This site on phosphoglycerate kinase poses a mixed chemical problem: a nanobody must cover exposed hydrophobic side chains and glycine-rich loops while accommodating nearby charges of both signs. All structures and binding outcomes here are computed, with no experimental measurements behind them.

Target sequence: MEKELKYLAEAIDNPLKPLCAILGGSKISGKIDVIQNLMVKADSILIGGGMMFTFYKALGYNIGNSLLEEDKVELAKEILEKAKSSGKKLLLPTDVVYGSKFDNSAETKIFKADSLPPEYNDWMGMDIGPDSIKTFSDEILNSKTIIWNGPMGVFEMDNFAKGTFEVAKALASATDNGAITIIGGGDSASAIAKAGLEEKVSHVSTGGGASLEFLEGKKLPGVEALTEV

Starting nanobody: EVQLVESGGGVVQPGGSLRLSCVASRIDFSNILFAWYRQTPGNQRDWLATIMKDGKTSYADSVKGRFTVSRDNAKNTVYLQMNSLRPEDTALYYCRDGMSEYWGQGTLVTVSS

Numbering runs sequentially along each chain, not by an antibody scheme. Replacements are always in the binder, and each mutant is made from and compared with the baseline, the best design up to that point.

## Mutant 1: position 96

R96->S removes a CDR3 arginine that forms salt bridges with target E156 and D187. The variant's predicted affinity rises above the baseline, and the replacement is kept. S96 makes no steady contact, but binder R45 now pairs with target D187 and binder M99 reaches target G153. These adjustments may compensate for the lost bridges.

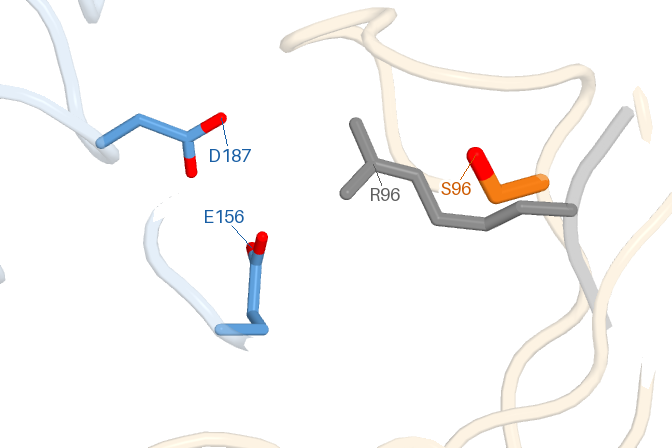
R96->S near target E156 and D187, with the old side chain gray, the new one orange and target residues blue. Here and below, any dashes link polar atoms that lie close in one sampled model; a bond that most other predictions lack is treated as absent in the text.

## Mutant 2: positions 32 and 58

I32->Y + S58->N changes a CDR1 residue with no steady contact and a CDR2 serine hydrogen-bonded to target D103. The modelled variant engages the target more strongly and becomes the baseline. Y32 rests against target K27 and L67, while N58 touches K101 and D103 without the hydrogen bond. Added buried surface plausibly helps, though neither replacement is tested alone.

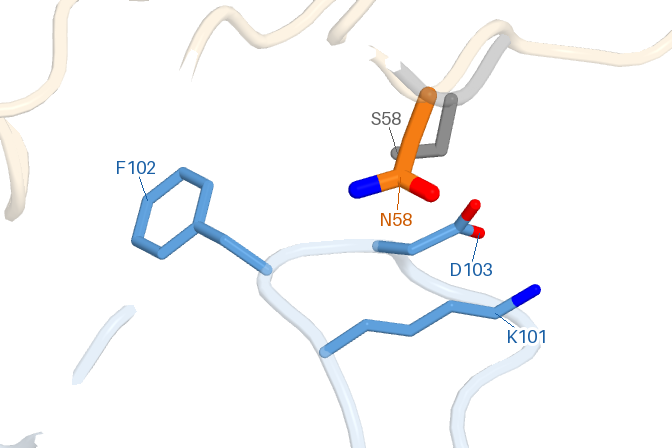
S58->N beside target K101, F102 and D103.

## Mutant 3: positions 27, 32 and 50

I27->D + Y32->E + T50->V alters two CDR1 residues lying against target K27, with Y32 also on L67, and a threonine hydrogen-bonded to the target F102 backbone. The predicted interaction is far weaker than the baseline's, and no reliable pose emerges. Substituting charges for nonpolar contacts may be costly, as may losing the hydroxyl.

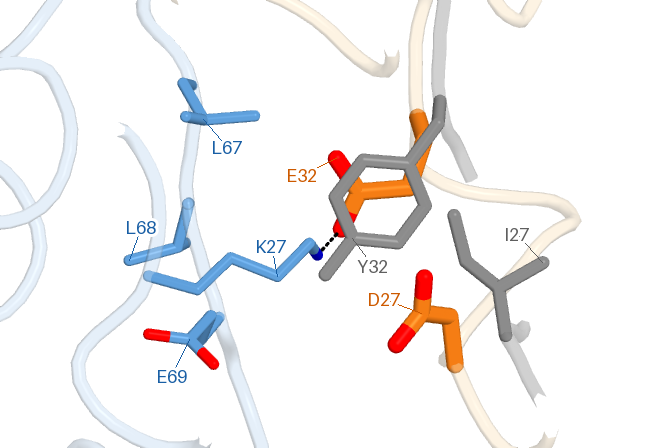
Y32->E + I27->D near target K27, L67, L68 and E69.

## Mutant 4: positions 32, 98 and 99

Y32->S + G98->P + M99->F changes the same tyrosine, a CDR3 glycine grazing target F102, and a methionine nestled against target G50, L67, M126 and V154. The model suggests much lower affinity and cannot place the binder confidently. Serine offers less surface and proline may distort CDR3, but the causes are inseparable.

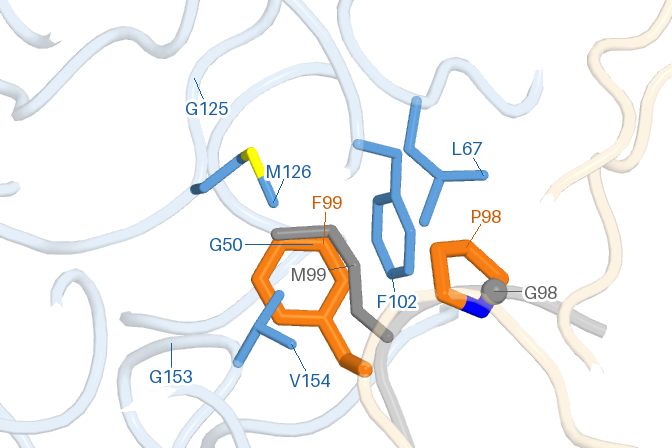
M99->F + G98->P near target G50, L67, F102, M126 and V154.

## Mutant 5: position 96

S96->R restores arginine where serine has no steady contact. Predicted binding is greatly diminished, so serine stays. R96 again bridges target E156 and D187, while binder R45 loses D187 and binder N58 loses target D103. In this background, the added salt bridges apparently do not repay the disturbance elsewhere.

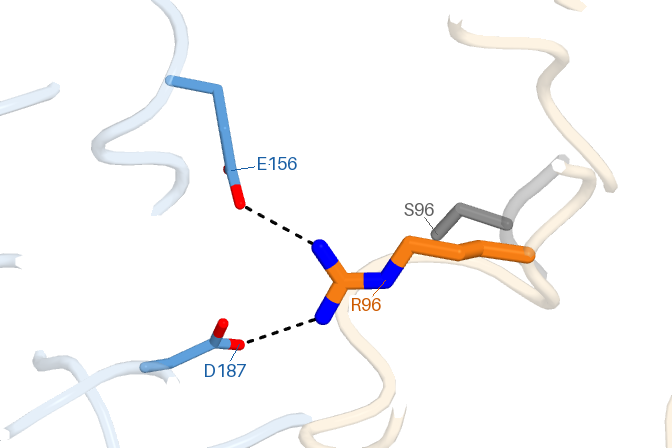
S96->R beside target E156 and D187.

## Mutant 6: positions 50, 52 and 99

Here T50->A + M52->E + M99->W is examined. T50 hydrogen-bonds to target F102, M52 only brushes N65, F102 and M124, and M99 contacts G50, L67, M126 and V154. Computed binding is enhanced, and all three replacements carry forward.

W99 keeps the methionine's partners and adds target S26, G49, F53 and G153. A50 still touches F102 without the hydrogen bond, binder W47 joins it there, and E52 remains peripheral. The broad indole probably suits this nonpolar, glycine-lined surface, although its contribution is not isolated.

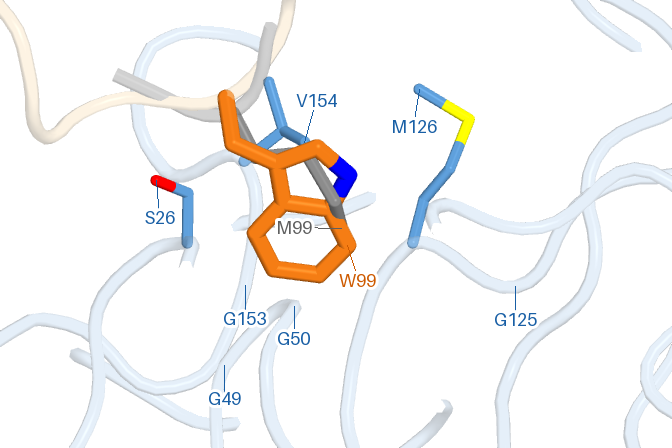
M99->W among target S26, G49, G50, M126, G153 and V154.

## Mutant 7: positions 31, 56, 58 and 96

N31->K + K56->R + N58->S + S96->R changes three residues without steady contacts, plus N58, which touches target K101 and D103. Affinity probably rises above the baseline, and the set is adopted.

Binder K31 pairs with target E70. R56 lies along target K101 and hydrogen-bonds to the S100 and D122 backbones, while S58 retains D103. R96 now bridges only E156. Binder E52 gains a hydrogen bond to N65 and contact with M124, and W99 trades S26 for F102. Binder Q44 loses a hydrogen bond to target K194, and R45 its bridge to D187. The new polar links may outweigh these losses, and arginine at 96 is either context-dependent or carried by the other replacements.

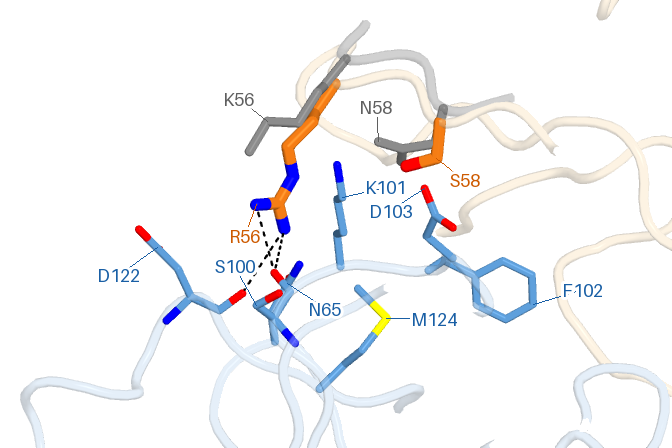
N58->S + K56->R near target S100, K101, D103 and D122.

## Mutant 8: positions 50, 52, 58 and 101

A50->L + E52->N + S58->V + E101->H affects contacts with target F102, N65, M124 and D103, along with a CDR3 glutamate that touches target G25 and P151 and pairs with target K31. The variant is predicted to engage far less strongly and is discarded. With no dependable pose, crowding at F102 and loss of the salt bridge are only candidate explanations.

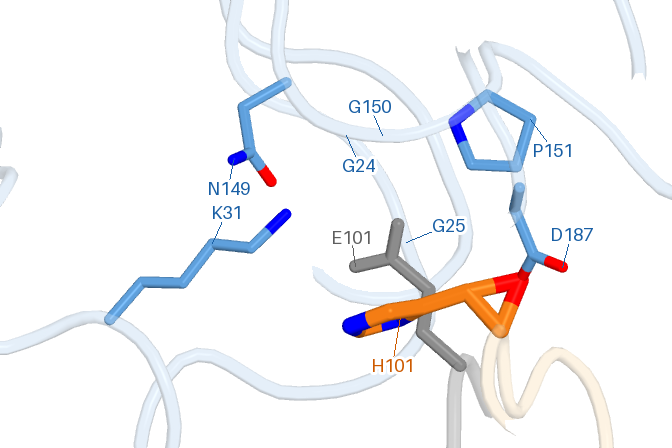
E101->H near target G25, K31, P151 and D187.

## Mutant 9: positions 32, 58 and 101

Y32->K + S58->R + E101->D changes the residues meeting target L67, D103 and K31, respectively. The computed interaction is much weaker, so the baseline stands. The binder's position is uncertain. Aspartate keeps the charge but may be too short, and either new basic residue could also interfere.

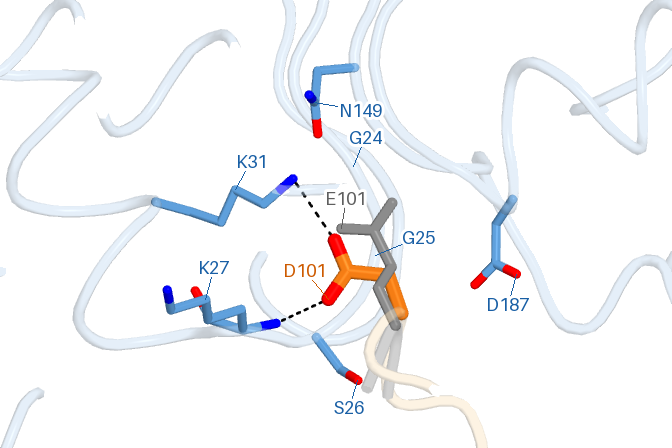
E101->D near target G25, K27, K31 and D187.

## Mutant 10: positions 32, 56, 58 and 101

Y32->N + R56->F + S58->R + E101->R alters those three positions and the arginine bonded to the target S100 and D122 backbones. The model puts affinity far lower and settles on no convincing pose. Phenylalanine cannot donate those hydrogen bonds, and R101 reverses the charge facing target K31; both may contribute.

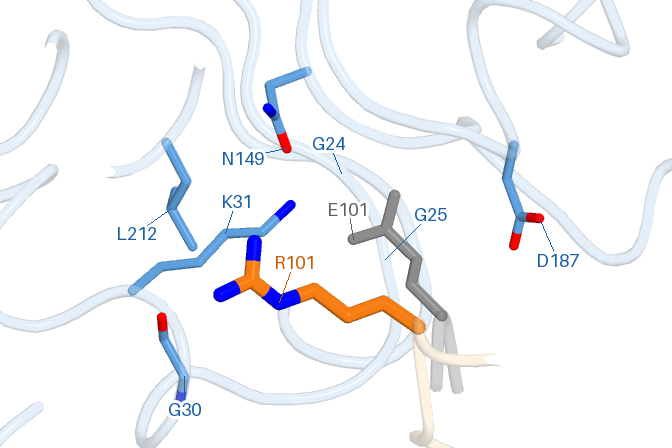
E101->R near target G25, K31 and D187, with the variant laid onto the earlier design's pose.

## Mutant 11: positions 27, 32, 58 and 99

I27->M + Y32->M + S58->D + W99->F changes a marginal contact with target K27, the contacts with L67 and D103, and the extensively packed tryptophan. Predicted binding is sharply diminished, leaving no trustworthy pose. A smaller ring may underfill the tryptophan's site, and D58 may repel target D103.

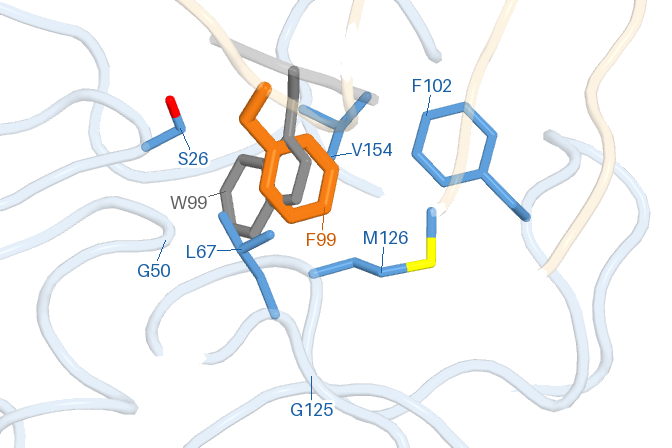
W99->F among target G50, L67, F102, M126 and V154.

## Mutant 12: position 33

L33->V shortens a CDR1 leucine that contacts target F102 and M124. Modelled binding is diminished, and leucine stays. V33 retains F102 but no longer reaches M124. Binder E52 shifts its hydrogen bond from target N65 to the F102 backbone, and R56 loses D122. Despite a new bond from binder Q44 to target S190, leucine's longer reach appears preferable.

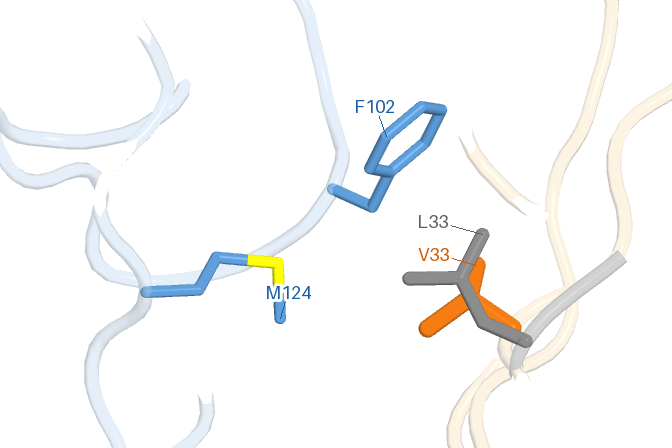
L33->V beside target F102 and M124.

## Mutant 13: positions 33, 50, 52 and 97

L33->D + A50->F + E52->D + D97->Y changes three residues around target F102, M124 and N65, plus a CDR3 aspartate paired with target K27. Predicted affinity sinks far below the baseline, and no pose is well supported. Charge against a hydrophobic patch, excess bulk and a lost salt bridge are all possible causes.

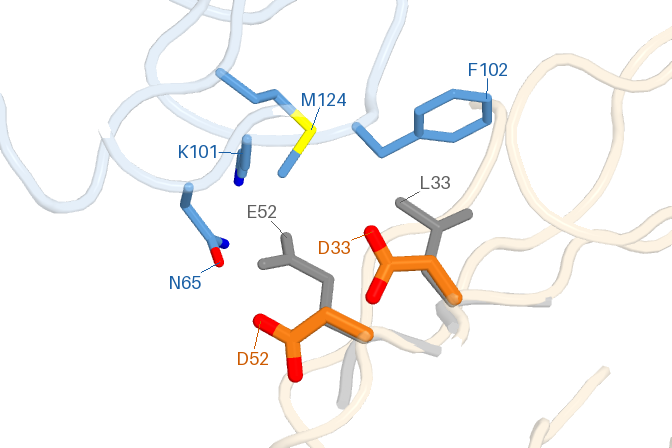
L33->D + E52->D near target N65, F102 and M124, with the variant laid onto the earlier design's pose.

## Mutant 14: position 101

E101->R alone reverses a charge that pairs with target K31 but sits close to the acidic D187. The modelled variant engages far less strongly and is not kept. R101 instead bridges target E156 and D187 and touches F155, while binder E52, R56 and W99 lose M124, D122 and F102, respectively. Glutamate's original arrangement seems worth more than the two new bridges.

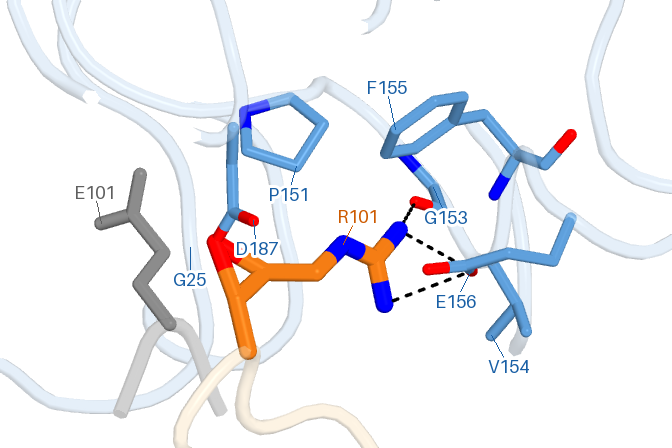
E101->R near target G25, P151, F155, E156 and D187.

## Mutant 15: positions 58, 59 and 100

S58->K + Y59->H + S100->A changes the serine against target D103, a tyrosine skimming that same residue, and a CDR3 serine in faint contact with target S26 and D187. The predicted interaction is far weaker, and the pose is unresolved. These modest contacts do not explain so large a drop.

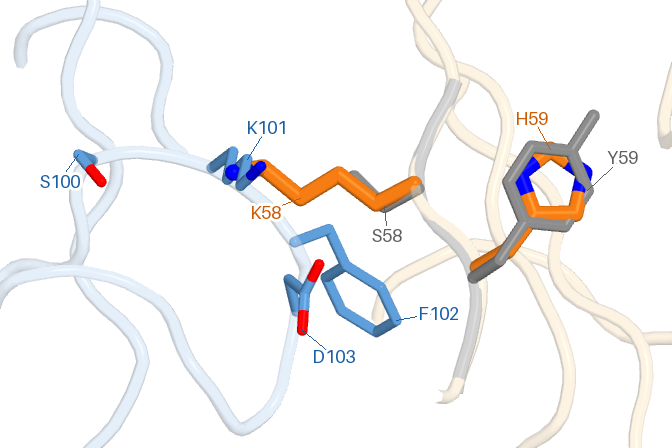
S58->K + Y59->H near target K101, F102 and D103, with the variant laid onto the earlier design's pose.

## Final design and site preferences

Mutant 7 is the best design overall, with a confidently modelled interface and predicted binding far above the start. Its net replacements are N31->K + I32->Y + T50->A + M52->E + K56->R + M99->W.

Final sequence: EVQLVESGGGVVQPGGSLRLSCVASRIDFSKYLFAWYRQTPGNQRDWLAAIEKDGRTSYADSVKGRFTVSRDNAKNTVYLQMNSLRPEDTALYYCRDGWSEYWGQGTLVTVSS

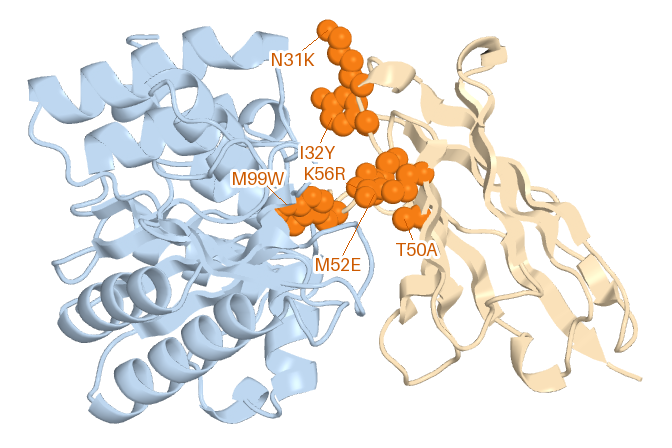
The final complex, with the target pale blue, the binder pale orange and side chains that differ from the start as orange spheres.

The predictions favor a hydrophobic center: binder W99 against target F53, M126, V154 and neighboring glycines, L33 spanning F102 and M124, W47 and a small residue at 50 beside F102, and Y32 on L67. Around it, they favor binder acids at 97 and 101 facing target K27 and K31, lysine at 31 facing E70, and hydrogen bonds from E52 and R56. Position 58 accepts serine or asparagine, while arginine at 96 appears in both gains and losses.

Single replacements argue against shortening L33 or making position 101 basic. Charge at 58, bulk at 50 and loss of Y32 also look unfavorable, but only in combined mutants. Extra salt bridges to target E156 and D187 do not by themselves improve predicted binding, and are best avoided when they cost contacts elsewhere.